# Designing a minibinder for an HPF/RaiA family protein

The target is an HPF/RaiA family ribosome-associated protein from Variovorax, possibly just one domain of it. The site lies mainly on its β-strands, with neighbouring loops and some helical surface.

Target sequence: MEIHINTGNGMENKTTLETWADSEIRRTLGRFSDDVHRIEVHLSDENSGKGGADDKRCVIEAHVTQLPAVAVTHQASSVDEAFRGAESKARRALDSLLGKHKEHRDHTSIRTQPEVLED

Starting binder, 66 residues: GTISREEAIRRLREIYREFGFEEPAEDETIFEFDDEDDGKTISLADFRAIAKDFREMLEARKRRLQ

Predicted starting complex, target first:
Amino acid sequence: MEIHINTGNGMENKTTLETWADSEIRRTLGRFSDDVHRIEVHLSDENSGKGGADDKRCVIEAHVTQLPAVAVTHQASSVDEAFRGAESKARRALDSLLGKHKEHRDHTSIRTQPEVLED
Amino acid sequence: GTISREEAIRRLREIYREFGFEEPAEDETIFEFDDEDDGKTISLADFRAIAKDFREMLEARKRRLQ
Repeated sequence: MEIHINTGNGMENKTTLETWADSEIRRTLGRFSDDVHRIEVHLSDENSGKGGADDKRCVIEAHVTQLPAVAVTHQASSVDEAFRGAESKARRALDSLLGKHKEHRDHTSIRTQPEVLED
Repeated sequence: GTISREEAIRRLREIYREFGFEEPAEDETIFEFDDEDDGKTISLADFRAIAKDFREMLEARKRRLQ
């Protein structure tokens, strides 16, 4: 599983942030490594010129083998909060996406009836 | 103004196509936005910031692949 961390202009301590984010992704999303072959993270400081409240943003994109990518974003007042929020959203989205495919793999529906069937 | 979540997802997928990259799915659970106010719309200012960040991520990806 490849991990790419990108930090936008105006970010401080880029190397420290990148190292920390890499460690956190491996800790929290590493269990998806059989299905996710690449994760890209972008950390940025929006509206730094205004000194705004929720100016930090994190984008995470997870590339799933043979499935569409997951892409999430979270805005917060600190880089740590923005990253952790986006990481949580990515984890939930991956759980949901892969849970659907594990159900299909287990053939939970009788005779693989059409997915448009009502519950 | 504001923009619907659905339209925001569509515009973000267009940005991926502009860079020549495969688009993420349109499923709302795949594109989770920070939209706790009403769950259906995003301010244009928020969308512009989101779009800018996605473009920067994709630009970085393009440079890595050159």

All structures here are computed, and every outcome is a prediction drawn from them rather than a measurement.

Binder strand 2 runs along target A71 and T73, while binder helix 2 lies across the strands near target E40, H42 and V59. Mutations are always in the binder and are made on the running best, initially the starting design.

## Design 1

Problem: What does F31→M + F33→L + D34→N do?

Solution: Predicted affinity is about the same, so the starting design stays. Contacts with target A71 and T73 fade, and neutral N34 loses the salt bridge to target K89. New hydrogen bonds to target A69 and S96 may compensate.

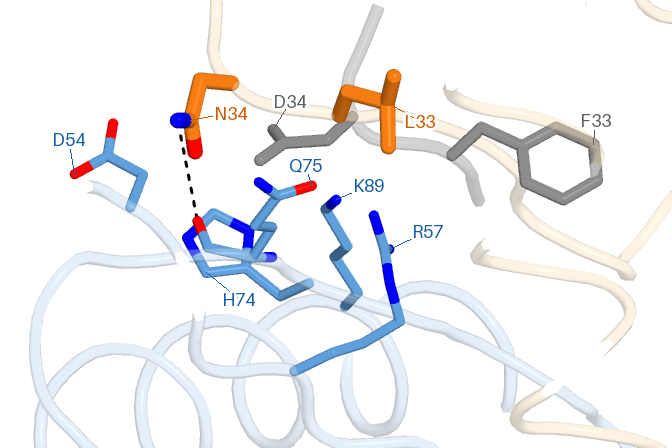
D34→N and F33→L near target H74, Q75 and K89, with old side chains gray, new ones orange and target residues blue. Here and below, any dashes link polar atoms that lie close in one sampled model; the text counts only contacts that most of the models share.

## Design 2

Problem: How does Y16→R + I30→F + F33→Y fare?

Solution: Predicted affinity is far lower, and no reliable complex emerges. In the running best, Y16 on helix 1 hydrogen-bonds to target E61 and I30 rests against target V70 and L97. A ring may crowd position 30, though no mutation is isolated.

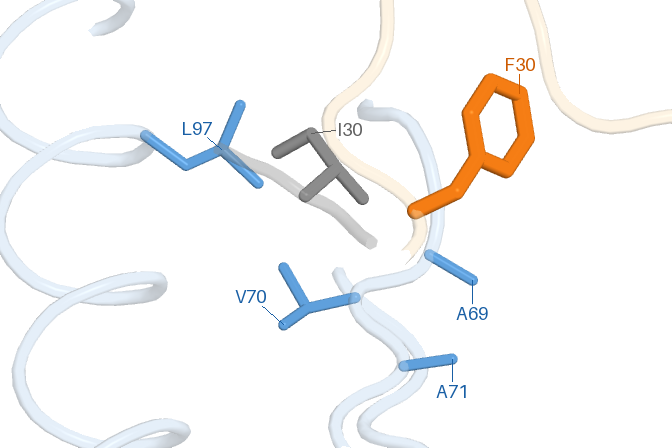
I30→F beside target V70, A71 and L97.

## Design 3

Problem: What follows from A25→M + R61→I + R64→K?

Solution: Much lower predicted affinity, with the binder's placement uncertain. Loop residue A25 originally touches target P68. On helix 2, R61 forms salt bridges with target E40 and E61, and R64 with target E40. Isoleucine cannot pair with these acids, and lysine has a shorter reach than arginine.

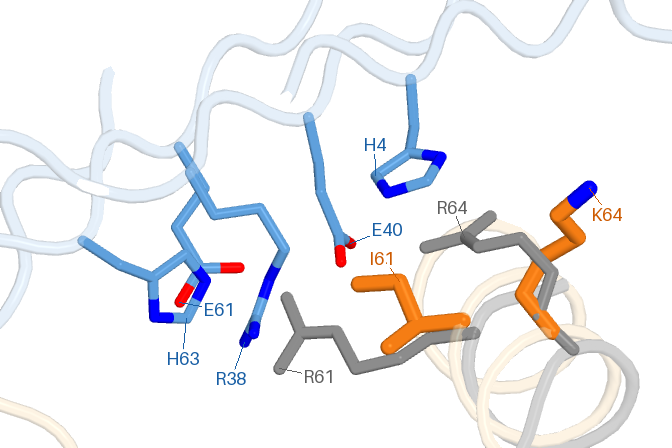
R61→I and R64→K overlaid on the earlier pose, near target H4, E40 and E61.

## Design 4

Problem: How does I50→V + R61→A + R64→L compare?

Solution: Predicted affinity is far lower, without a dependable pose. The arginines' positive charge is gone, and valine shortens a helix 2 side chain that rests on target R57 and T73.

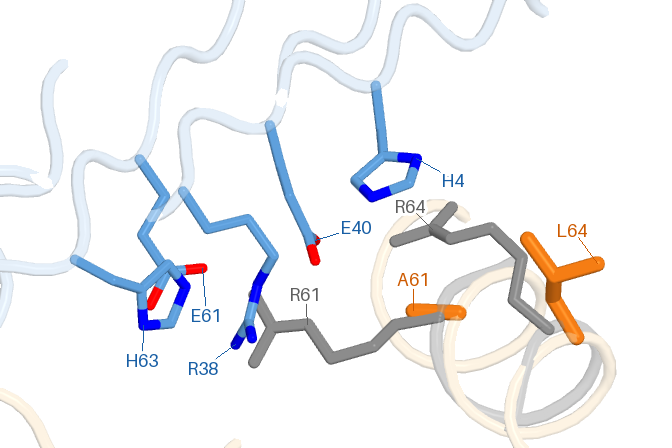
R61→A and R64→L overlaid on the earlier pose, near target H4, E40 and E61.

## Design 5

Problem: What happens with R61→L + R64→M?

Solution: Again predicted affinity is much lower and the binder has no settled position. Only the arginines change, so replacing this pair is enough. Hydrophobic side chains probably leave target E40 and E61 without charged partners.

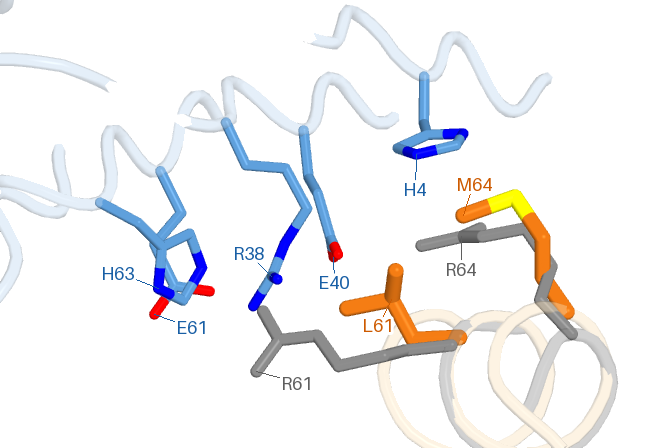
R61→L and R64→M overlaid on the earlier pose, near target H4, E40 and E61.

## Design 6

Problem: What is the effect of F31→Y + A49→S + F54→Y?

Solution: Predicted affinity hardly moves, and the starting design remains the running best. Y54 stays against target V59 and hydrogen-bonds to target T73, while S49 bonds to target R57. These gains may be offset along strand 2, where Y31 only grazes target A71 and I30 loses its backbone bond to it.

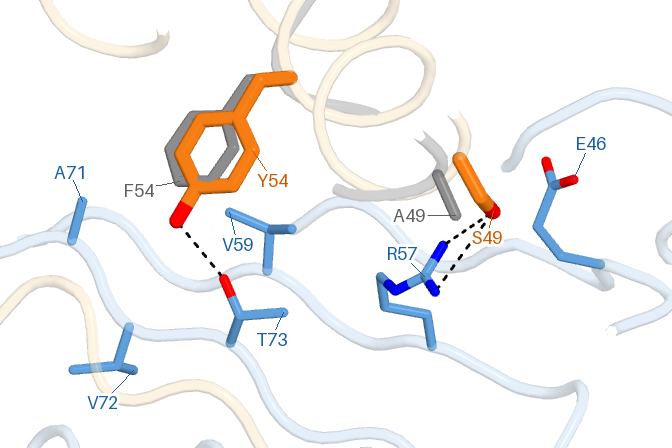
F54→Y and A49→S near target R57, V59 and T73.

## Design 7

Problem: How does A25→N + D46→T + M57→F perform?

Solution: Predicted affinity is higher, making this the running best. F57 keeps methionine's contacts with target H42, V59 and E61 and also reaches target E40, plausibly because a flat ring covers more of the sheet. N25 and T46 make no lasting contact. I30 gains a backbone bond to target A69, although salt bridges to target R92 and K100 disappear. No mutation can be credited alone.

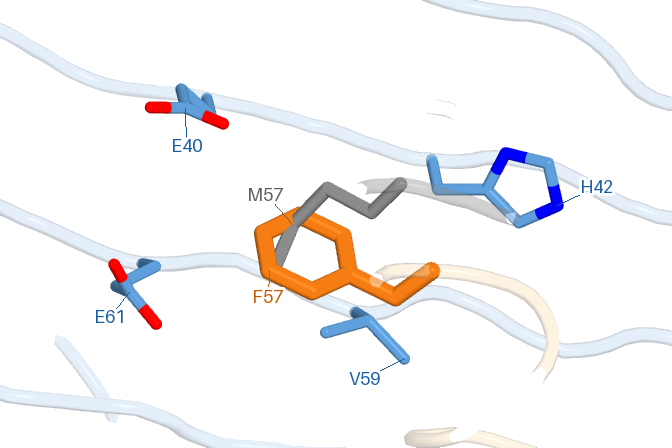
M57→F against target E40, H42, V59 and E61.

## Design 8

Problem: What comes of I30→V + F33→Y + R61→L?

Solution: Predicted affinity is lower. L61 touches target E40 but cannot form arginine's salt bridges, a likely cost. V30 keeps the backbone bond to target A71 but loses that to A69, and Y33 merely brushes target K89.

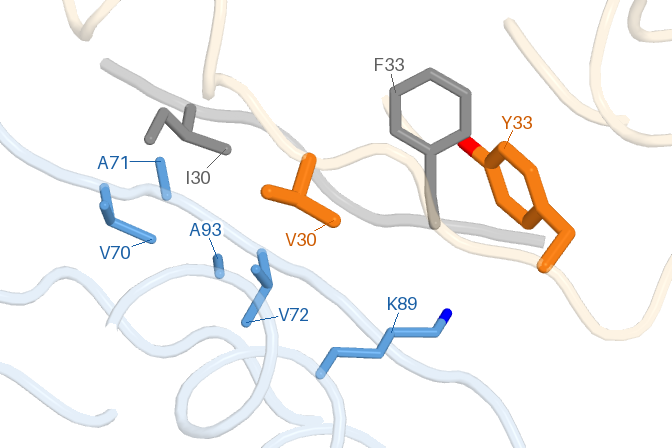
I30→V and F33→Y near target V70, A71, V72 and K89.

## Design 9

Problem: How does E32→D + F54→V + F57→G turn out?

Solution: Predicted affinity is far lower, with no credible docking. The rings of F54 and F57 cover the area around target V59, which valine and glycine probably leave bare. Glycine may also loosen helix 2, and aspartate is a poor strand former where E32 pairs with target A71 and T73.

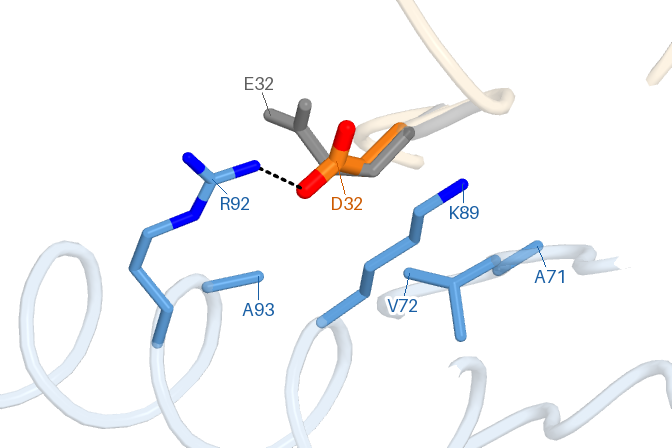
E32→D near target A71, V72 and K89.

## Design 10

Problem: What does E28→D + I30→V do?

Solution: It gives higher predicted affinity and becomes the running best. Loop residue D28 settles against target P68, which glutamate only skimmed. V30, a good strand former, gives up target P68 and L97 but keeps V70 and the backbone bonds to A69 and A71. This suggests valine was not in itself the problem in design 8.

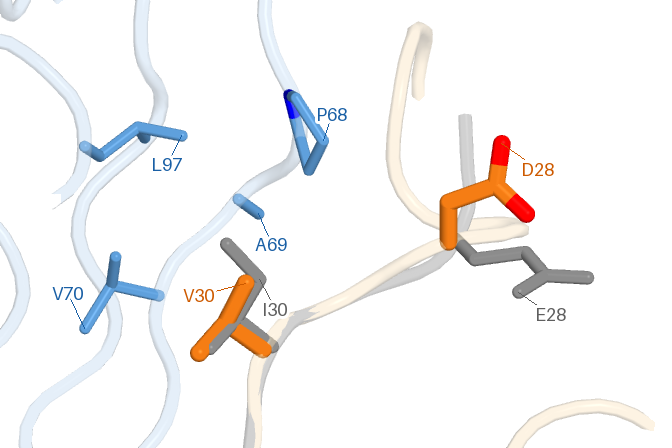
I30→V and E28→D near target P68, A69, V70 and L97.

## Design 11

Problem: How does N25→K + E26→P + T29→E fare?

Solution: Predicted affinity is much lower. K25 brings its positive charge near target K100, and E29 trades contact with target A69 for a hydrogen bond to target S96. P26 makes no lasting contact. D28 leaves target P68 and V30 loses its bond to target A69, suggesting a displaced loop.

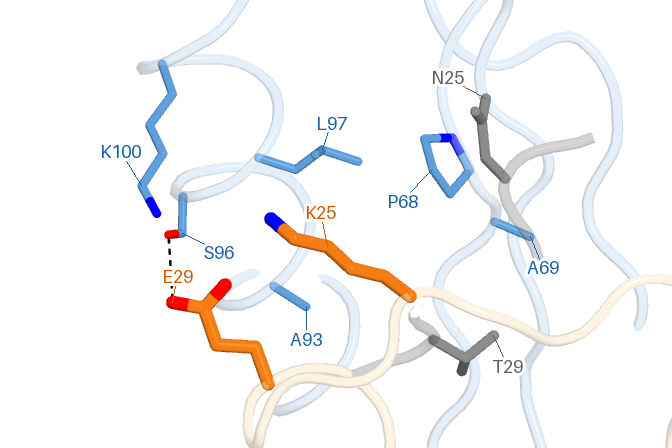
T29→E and N25→K near target P68, A69, S96 and K100.

## Design 12

Problem: What follows from D28→E + D34→E?

Solution: Predicted affinity is essentially unchanged, so design 10 stays. Position 28 still rests on target P68 and position 34 still grazes target K89. Both loop positions seem to accept either acid.

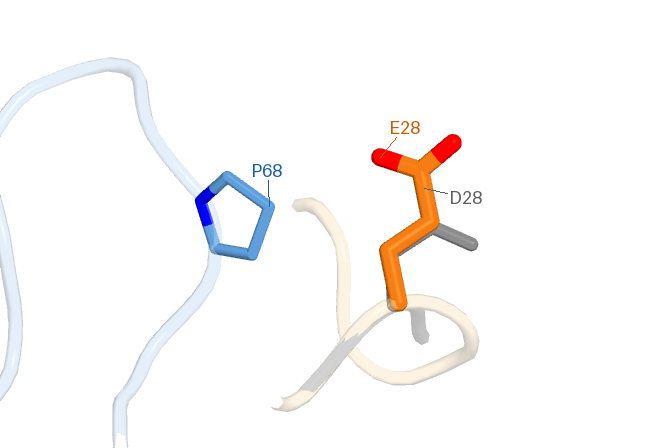
D28→E beside target P68.

## Design 13

Problem: What happens with E23→D + F33→L?

Solution: Predicted affinity is far lower. D23 avoids glutamate's close approach to the like-charged target E40, L33 drops faint contacts with target T73 and K89, and D28 leaves target P68. These small shifts do not explain so large a loss.

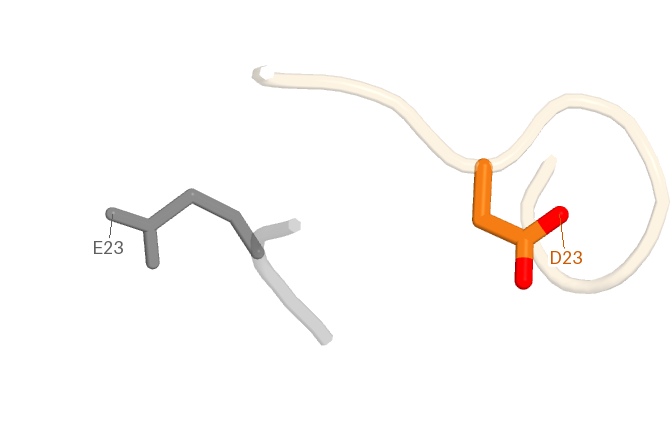
E23→D, with no target residue close enough to draw.

## Design 14

Problem: How does E26→H + R64→K compare?

Solution: Its predicted affinity is lower. Position 26 has no lasting target contact before or after. K64 keeps the charge but loses arginine's packing on target H4 and salt bridge to target E40, suggesting that reach and the flat guanidinium group matter too.

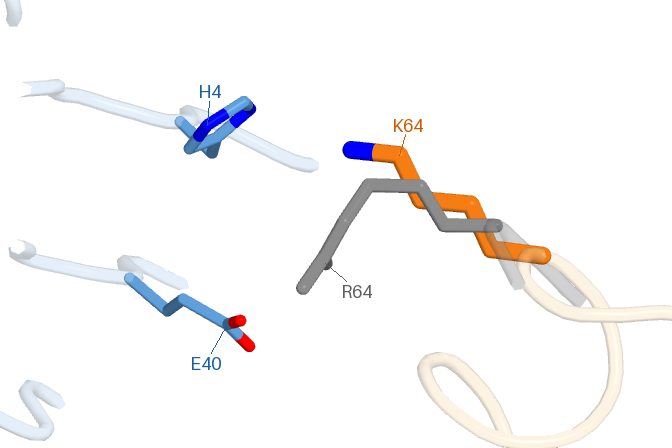
R64→K near target H4 and E40.

## Design 15

Problem: What is the effect of T29→Y + F31→I + R61→H?

Solution: Predicted affinity is far lower, and the binder docks differently. Histidine, shorter and mostly neutral, abandons target E40 and E61 and only brushes target T65 and Q66. Y29 shifts from target A69 to P68, and I31 scarcely reaches target A71.

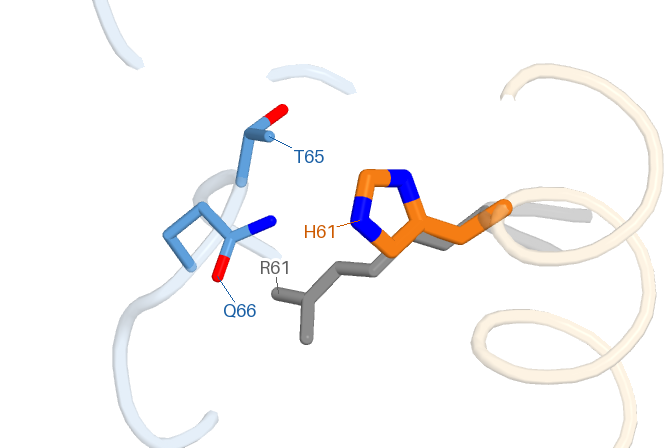
R61→H near target T65 and Q66.

## Design 16

Problem: How does E32→F + F54→W perform?

Solution: Much lower predicted affinity results. F32 leans on target K89 but loses the backbone bond to target A71, and neither new ring keeps contact with target V72. D53 also loses a hydrogen bond to target Q75. The extra bulk may disturb the fit against the sheet.

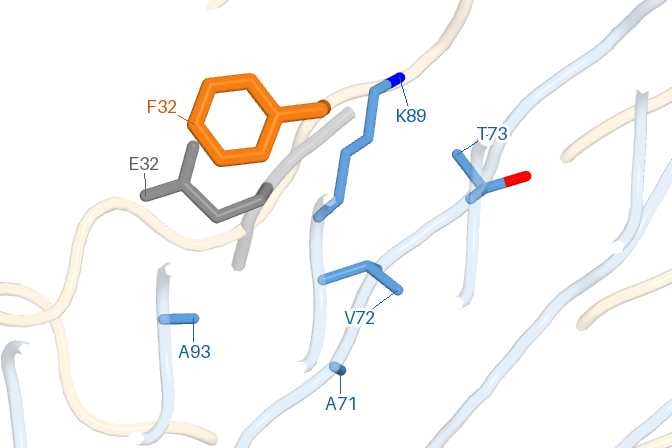
E32→F near target A71, V72, T73 and K89.

## Design 17

Problem: What comes of E26→P + D34→E + A49→K?

Solution: Predicted affinity is higher, and this becomes the running best. The mutated residues' contacts do not explain it: P26 has no lasting partner, E34 grazes target K89 and K49 grazes target Q75, as before. Neighbouring D35 gains a hydrogen bond to target H74, and proline may stiffen its loop, although it also appeared in design 11.

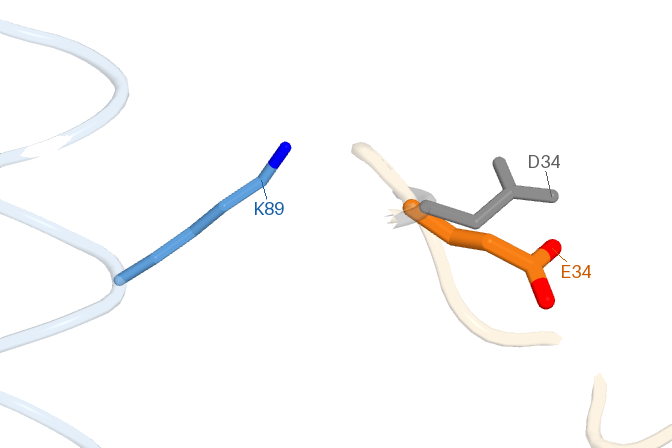
D34→E near target K89.

## Design 18

Problem: How does D35→E + F54→M + R64→Q turn out?

Solution: Predicted affinity is lower. The longer E35 loses the hydrogen bond to target H74 and salt bridge to target K89. M54 keeps only V59 of the target surface that phenylalanine covered, and neutral Q64 lets go of target H4 and E40. Any of these could contribute.

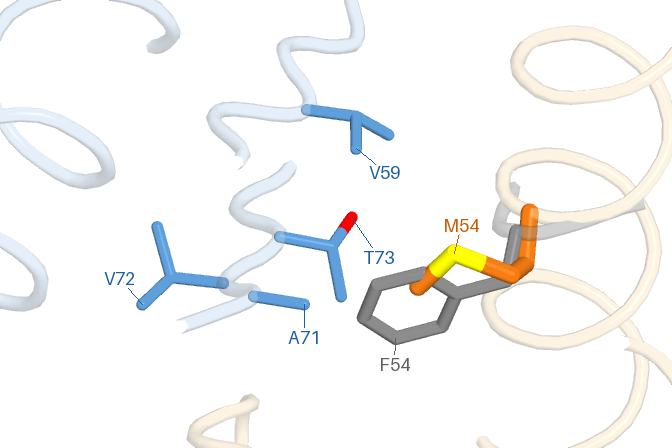
F54→M near target V59, A71, V72 and T73.

## Design 19

Problem: What does F31→V + I50→Q + F57→N do?

Solution: Predicted affinity is far lower, and no reliable pose is found. In the running best, F31 rests on target A71, I50 on target T73 and F57 on the patch around target V59. Smaller or polar replacements probably remove too much hydrophobic contact.

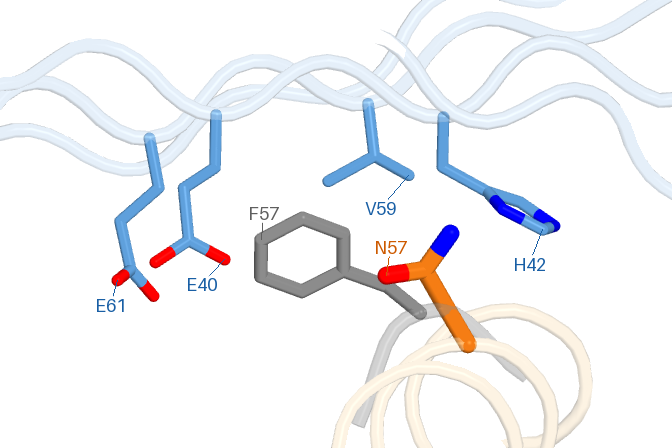
F57→N overlaid on the earlier pose, near target E40, H42, V59 and E61.

## What this target wants

Design 17 is the best overall, with far higher predicted affinity than the start and a confidently modelled interface. It carries A25→N + E26→P + E28→D + I30→V + D34→E + D46→T + A49→K + M57→F.

Final sequence: GTISREEAIRRLREIYREFGFEEPNPDDTVFEFEDEDDGKTISLATFRKIAKDFREFLEARKRRLQ

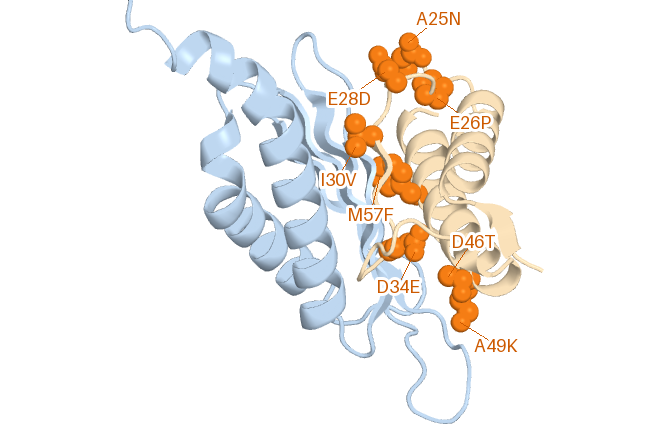
The final complex, with the target pale blue, the binder pale orange and side chains that differ from the start as orange spheres.

The predictions favor a binder strand whose V30 and E32 pair backbone to backbone with target A69, A71 and T73. Beside it, they favor hydrophobic cover for the sheet: F31 on target A71, I50 on target T73, and F54 and F57 around target V59. Tyrosine appears tolerable at binder positions 31 and 54.

Around the edges, they favor arginine at binder positions 61 and 64, facing target E40, E61 and H4. Binder D35 and D53 supply acids for target K89 and R57 respectively, and either acid fits at binder position 28 beside target P68.

The predictions argue against replacing either arginine, even R64 with lysine, against small or polar residues at binder positions 54 and 57, and against bulky rings at 30 and 32. Since mutations come in groups, these preferences are inferences from the overall pattern.